The site on this Streptomyces protein-L-isoaspartate(D-aspartate) O-methyltransferase poses a mixed chemical problem. Aromatic and aliphatic side chains lie beside a strand whose backbone offers hydrogen bonds, and the surrounding loops carry both acidic and basic groups. A binder must cover the nonpolar surface without leaving polar groups unpaired.

The target sequence is: MHFTGPVEFMKLRAQRLPTRDFTQYTAAGLESGDTSSTAVTETEWDGGAFSALDFAIGLRVRDCVRIPGPREDGARVTWFYSLRDPSWACLAFVDGQDMASVWQGGDRRLWDDIEAAVKWWQQAGHPGHERFGLTVTAEGQQAWLDNPTQSWTL

The starting design, a 91-residue minibinder, is: EKPTVEISLSDLSDSDLRKVWNLIQAASFTGSKEARARTLEALAALMKNKEDRKALAAILEEAAEDSDLEVEVEEDEDGGGVTVRIRPKKR

Predicted starting complex, target first:
Amino acid sequence: MHFTGPVEFMKLRAQRLPTRDFTQYTAAGLESGDTSSTAVTETEWDGGAFSALDFAIGLRVRDCVRIPGPREDGARVTWFYSLRDPSWACLAFVDGQDMASVWQGGDRRLWDDIEAAVKWWQQAGHPGHERFGLTVTAEGQQAWLDNPTQSWTL
Amino acid sequence: EKPTVEISLSDLSDSDLRKVWNLIQAASFTGSKEARARTLEALAALMKNKEDRKALAAILEEAAEDSDLEVEVEEDEDGGGVTVRIRPKKR
Repeated sequence: MHFTGPVEFMKLRAQRLPTRDFTQYTAAGLESGDTSSTAVTETEWDGGAFSALDFAIGLRVRDCVRIPGPREDGARVTWFYSLRDPSWACLAFVDGQDMASVWQGGDRRLWDDIEAAVKWWQQAGHPGHERFGLTVTAEGQQAWLDNPTQSWTL
Repeated sequence: EKPTVEISLSDLSDSDLRKVWNLIQAASFTGSKEARARTLEALAALMKNKEDRKALAAILEEAAEDSDLEVEVEEDEDGGGVTVRIRPKKR
């Protein structure tokens, strides 16, 4: 199956969605966004609505929400939104394709941050939550993986 | 100096882990002192370890300083539990 381009793919998906929420974001966002591709696969989020990867991304990319769409016609479109600014990303995971299509825009390149977090998580050996911890103070918290002396600000 | 605590997530159930994740994602961590205090209260309630609850209570008292909140810490007589709550200051 050939990649048909982000606008055509999203038009096909929008025709099948019963709600306006994704249609509102897909049309304007895709036309205004940067395009790329990623080797990250949908199976990295296996575990339903709260996967080990969702947890890890939440510690690395603050205020980001993942909204997977329905699987239709051998594909799934997944949105990522920032809760803090108008940044967004849209991914199309198409059966039979090695690479997912990526669109992103807004104040920052949200998918670049998410992809970096995914790659970090993969290189760490796909850690589950049990290897993570928090260092908490009155002003905030830091997250760490395995070693509390090597932490990052949340 | 200022109190800190290191909390391992290894002993949390999946349900409690989701609550911690939600706390981390909520804008309350980036909001007011009151939002920070509410987040610390919720985090303390999820801890199984009494020492962690006490440490979070000390942190919460620091976080609530100069705010409209006061911190209440109750210890059971048998030493088995610690409850940490915040309430608005009167007036």

No experiment underlies these results: all structures and binding outcomes are computed predictions. Each round applies mutations to the reference, the best design up to that point. Mutated positions always belong to the binder.

## Round 1: P3, R18 and S67

With P3→V, R18→Q and S67→T in place, predicted binding is much weaker than for the reference. Position 3 still only grazes the target, Q18 rests against target F50 as the arginine did, and position 67 stays clear. Elsewhere, binder V5 loses its packing against target V136 and binder R36 its hydrogen bond to target Q141, while binder F29 gains a backbone bond to target D63. These shifts do not readily explain so large a drop.

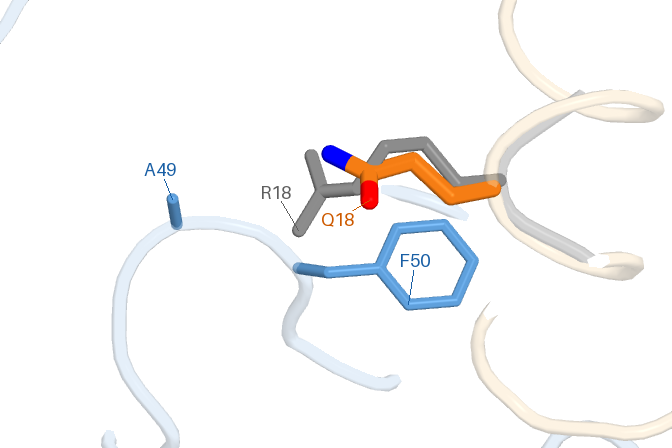
R18→Q beside target A49 and F50, with the old side chain gray, the new one orange and target residues blue. In every panel, a dashed line is a polar contact in that particular model; only those that persist from model to model count as bonds in the text.

## Round 2: K2 and L9

For K2→E and L9→G, the prediction shows essentially no change in binding, and the reference stays. E2 turns a salt bridge with target E139 into a meeting of like charges. G9 gives up the leucine's contacts with target F55, F132 and G133 but keeps the backbone hydrogen bond to F132. The tolerance suggests that neither original side chain is essential while the main-chain pairing holds.

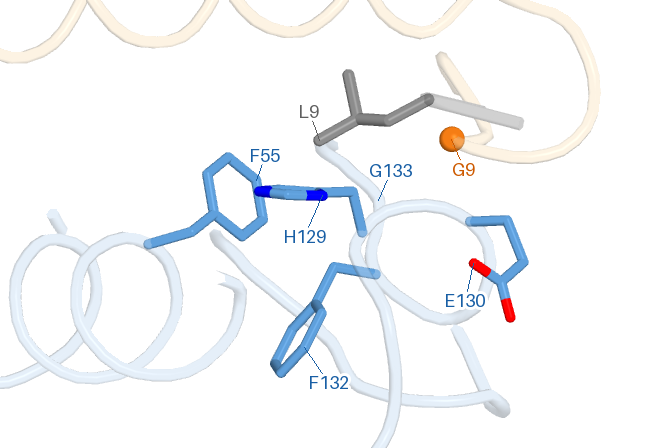
L9→G with target F55, H129, E130, F132 and G133.

## Round 3: E6, I24 and Q25

Between the reference and the variant with E6→K, I24→L and Q25→L, the reference is the better predicted binder by far. K6 adds contact with target T135, but in helix 1, L24 no longer fits against target L59, L134 and L154 as the isoleucine did. L25 cannot make the glutamine's hydrogen bonds to the backbone of target G58 and D63. Either loss could contribute.

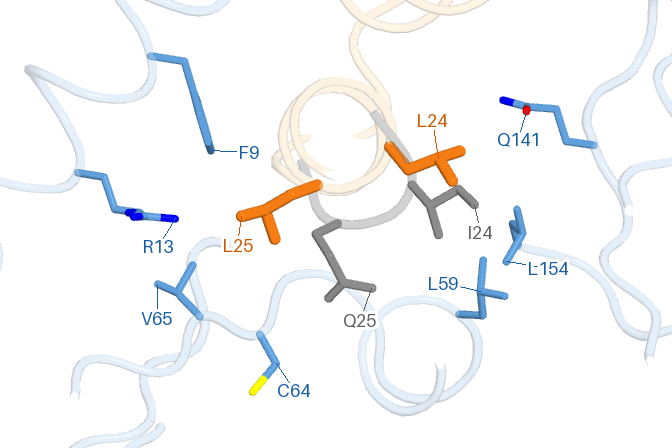
Q25→L and I24→L near target F9, L59, Q141 and L154, with the old binder laid onto the new pose.

## Round 4: V5, Q25 and E62

If V5→I, Q25→V and E62→W are made, the binder is expected to bind far worse. No reliable complex emerges, so the new contacts are unknown. In the reference, V5 pairs with target V136 and E62 lies against target A138. Valine, like leucine, removes the hydrogen-bonding amide at position 25, a possible common cause with round 3.

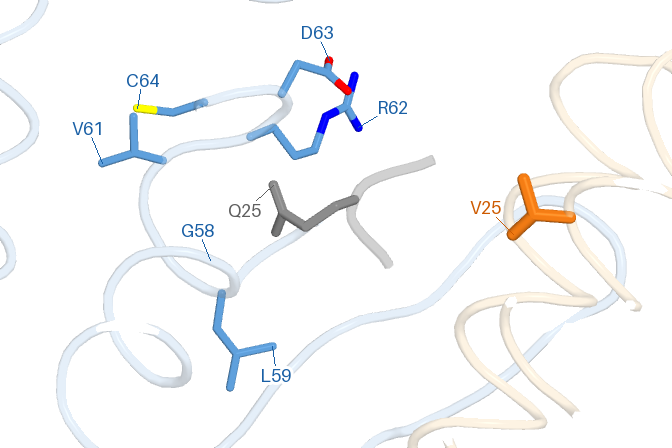
Q25→V near target G58, L59, R62 and D63, with the variant laid onto the earlier design's pose.

## Round 5: A26, R36 and L40

According to the prediction, the variant with A26→P, R36→S and L40→M binds worse than the reference. In helix 2, R36 hydrogen-bonds to target Q141 and the backbone of target T137, A138 and G140, whereas serine appears too short to do so. M40 adds packing against target V136 and A138. P26 makes no lasting contact, but proline may strain helix 1.

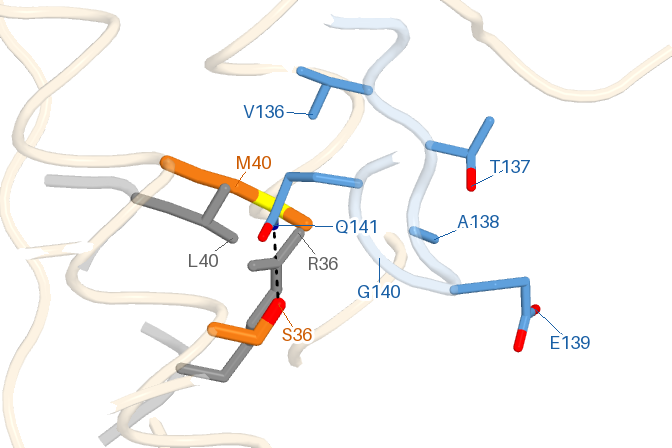
R36→S and L40→M beside target residues V136 through Q141.

## Round 6: W21 and I59

With W21→Y and I59→S in place, modelled binding is much weaker, and the binder cannot be placed with confidence. In the reference, W21 covers target F50, F55 and G58, and I59 in helix 3 lies along target V136, T137 and A138. Both replacements are smaller and more polar, so they plausibly weaken two separate patches at once.

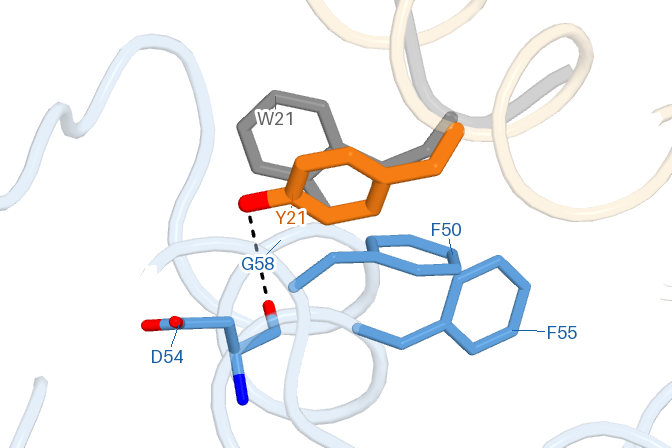
W21→Y with target F50, D54, F55 and G58.

## Round 7: R18 and R36

The predicted change for R18→E and R36→N is an increase in binding, and this variant becomes the reference. E18 keeps the contact with target F50 despite its reversed charge. N36 retains hydrogen bonds to target Q141 and the A138 backbone, which suggests that a compact amide suffices where serine did not reach. New hydrogen bonds link binder L12, S28 and F29 to target H129, R62 and R84, respectively. Neither mutation can be credited alone.

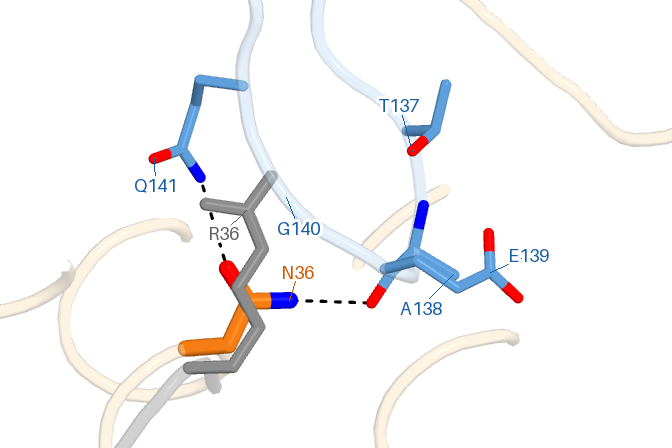
R36→N beside target T137 through Q141, with the old binder laid onto the new pose.

## Round 8: P3, T30 and L40

Of the reference and the variant with P3→E, T30→F and L40→E, the prediction strongly favors the reference. The variant has no dependable docked structure, although none of the original residues makes substantial target contact. L40 sits at the edge of target V136, T137 and Q141, and a carboxylate there might be costly to bury or might disturb the binder's own packing.

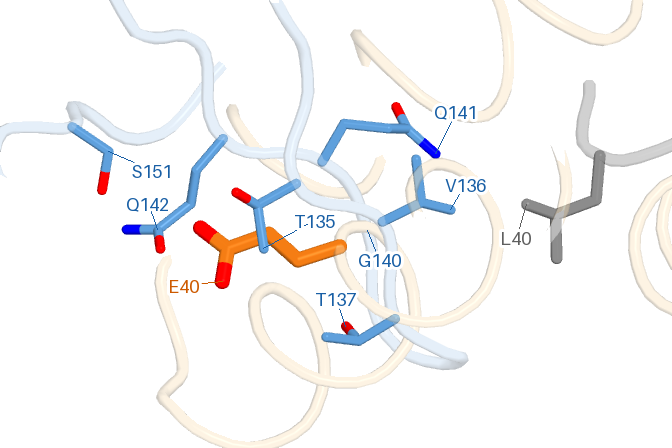
L40→E near target V136, T137 and Q141, with the variant laid onto the earlier design's pose.

## Round 9: E6 and A63

If E6→N and A63→H are made, the binder is predicted to bind worse. Both add hydrogen bonds, N6 to target T135 and H63 to the backbone of target A138. However, binder N36 loses its bond to that same residue, and binder L12 and Q25 lose theirs to target H129 and D63. The new bonds appear to come at the expense of existing ones.

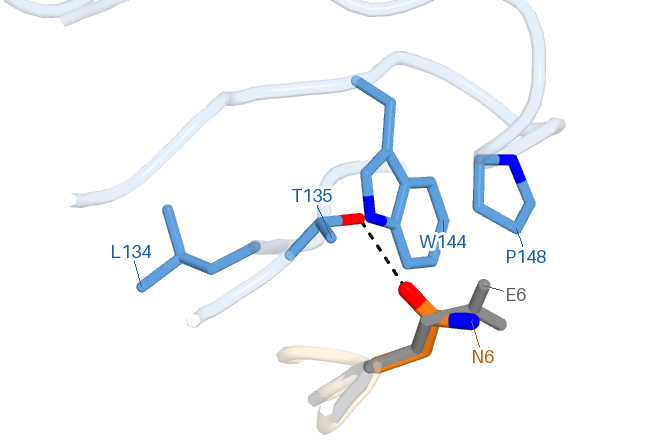
E6→N with target L134, T135, W144 and P148.

## Round 10: P3 and N22

According to the prediction, the variant with P3→E and N22→I binds much worse, with no trustworthy binding geometry. Isoleucine cannot keep the hydrogen bond from N22 to target R13. P3→E recurs from round 8, so losing the proline's rigidity ahead of strand 1 may also matter, although its slight target contact offers no explanation.

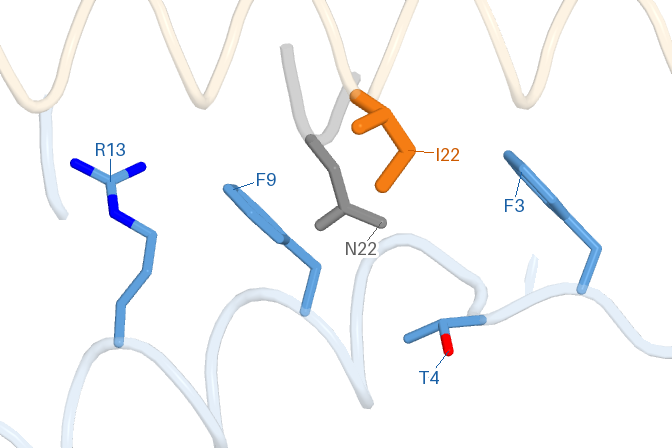
N22→I with target F3, T4, F9 and R13.

## Round 11: E6, S10 and L40

With E6→K, S10→N and L40→S in place, computed binding is far weaker, and the position of the binder is unresolved. In the reference, E6 contacts target T135 and P148, and S10 contacts target E130. Lysine at 6 and a polar residue at 40 have each accompanied a large drop before, leaving both under suspicion.

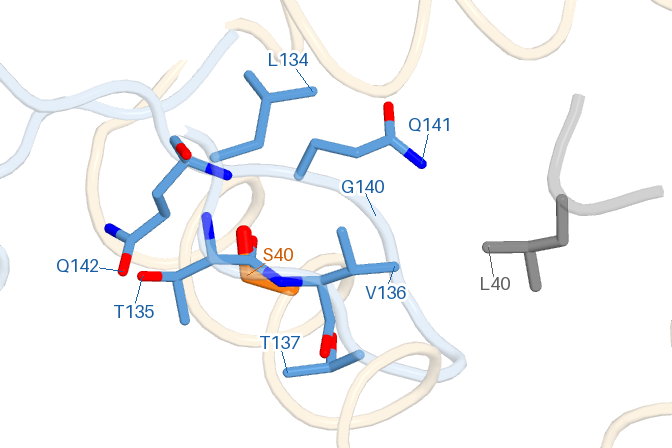
L40→S near target V136, T137 and Q141, with the variant laid onto the earlier design's pose.

## Round 12: S10, L23 and Q25

The predicted effect of S10→A, L23→I and Q25→D is a decrease in binding. A10 still meets target E130, and I23 sits away from the target. D25 exchanges the glutamine's bonds to the target backbone for salt bridges with target R16 and R62. Meanwhile, binder L17 and W21 both lose contact with target F50, so the charge pairing may draw helix 1 off the aromatic patch.

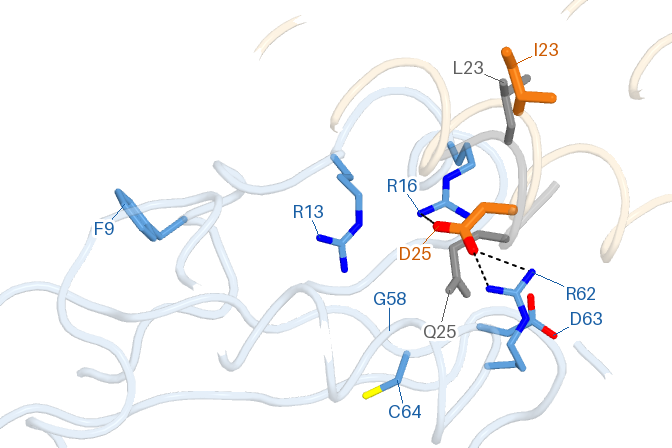
Q25→D and L23→I with target F9, R16, G58, R62 and D63.

## Round 13: D14, A27 and S28

Between the reference and the variant with D14→K, A27→R and S28→R, the variant is the better predicted binder and is carried forward. Where D14 only brushed target H129, K14 lies against target F50 and hydrogen-bonds to its backbone. Unlike the alanine, R27 reaches target G140 and Q141, bonding to Q141 and the L154 backbone.

R28 trades the serine's bonds to target R62 and R84 for one from its side chain to the target G58 backbone and one from its main chain to R62. It also lies against target L154 and R62, despite the latter's positive charge. Long side chains with hydrogen-bond donors at their tips seem to suit these sites.

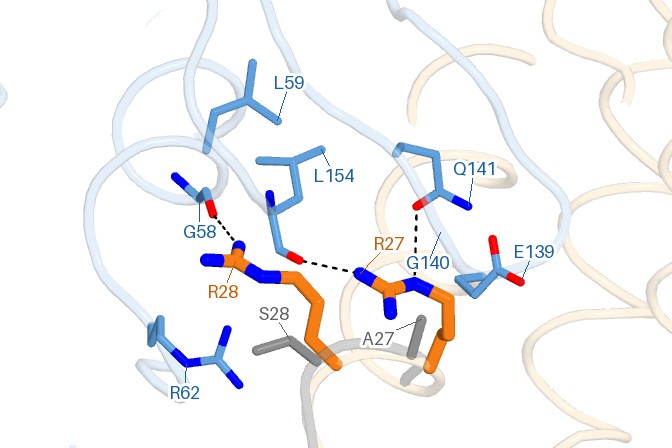
S28→R and A27→R with target G58, R62, G140, Q141 and L154.

## Round 14: E6, S8 and R85

If E6→Q, S8→P and R85→S are made, the binder is expected to bind better, and the variant becomes the reference. Q6 keeps the glutamate's contacts with target T135 and P148, and position 85 stays off the interface. Where serine made only glancing contact, the P8 ring sits against target W144. Proline–aromatic packing is a plausible source of the gain, but it is not tested separately.

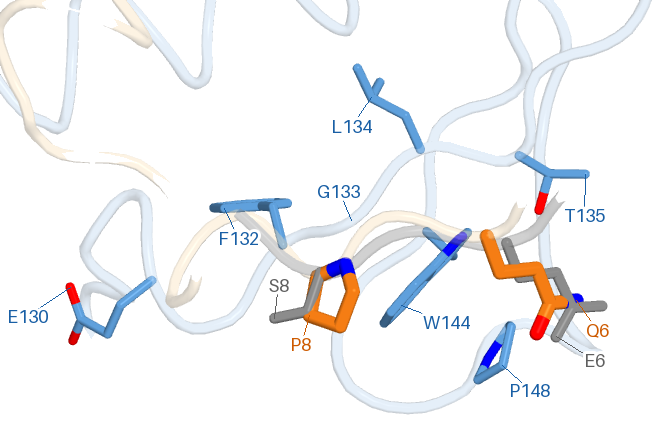
E6→Q and S8→P with target T135, W144 and P148.

## Round 15: I7 and E18

According to the prediction, the variant with I7→H and E18→R binds far worse than the reference. H7 keeps the backbone pairing with target L134 but loses the isoleucine's packing against target V136, a nonpolar spot that probably suits imidazole poorly. R18 still touches target F50, while binder K14 loses its hydrogen bond there. The reversion undoes part of round 7 and may share responsibility.

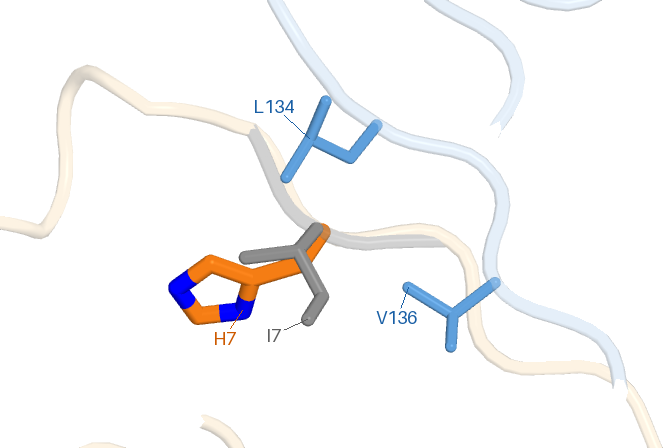
I7→H with target L134 and V136.

## Round 16: L23, R27 and R28

With L23→F, R27→I and R28→M in place, predicted binding is much weaker than for the reference. F23 remains off the interface. I27 loses the arginine's hydrogen bonds to target Q141 and L154 and scarcely reaches the surface. M28 fits against target G58, L59, R62 and L154 but cannot bond to the G58 backbone, and binder K14 leaves target F50. Nonpolar contact apparently does not replace these polar links.

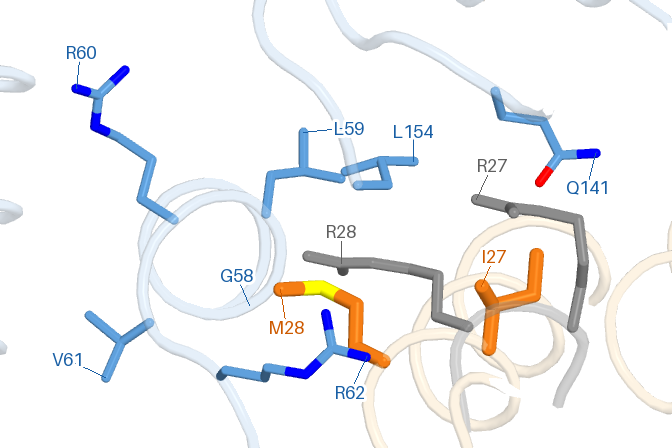
R28→M and R27→I with target G58, L59, R62, Q141 and L154.

## Overall design and site preferences

The best design is the round 14 variant, which carries E6→Q, S8→P, D14→K, R18→E, A27→R, S28→R, R36→N and R85→S. It has a confidently modelled interface and is predicted to bind far better than the starting design.

Its sequence is: EKPTVQIPLSDLSKSDLEKVWNLIQARRFTGSKEANARTLEALAALMKNKEDRKALAAILEEAAEDSDLEVEVEEDEDGGGVTVSIRPKKR

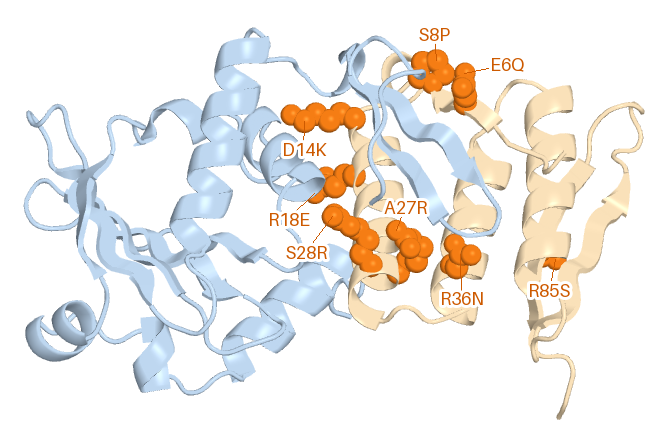
The whole final complex, with the target pale blue, the binder pale orange and side chains that differ from the start as orange spheres.

The predictions favor a binder whose positions 5, 7 and 9 pair through the backbone with target V136, L134 and F132. Nonpolar side chains carry the packing: I7 and I59 around target V136–A138, P8 against target W144, and L17 and W21 over target F50 and F55. The side chains at binder positions 2 and 9 appear more tolerant.

Around this core, the favored designs offer hydrogen-bond donors to the target backbone, with long ones at binder positions 14, 27 and 28 and a compact amide at 36. They also have glutamate at 18 and glutamine at 6 and 25.

The predictions disfavor variants that replace P3, N22 or Q25, put polar residues at 7, 40 or 59, shrink W21, or make 27 and 28 aliphatic. Because mutations were always combined, each of these preferences is an inference. Extra salt bridges or hydrogen bonds are also best avoided when they displace contacts already in place.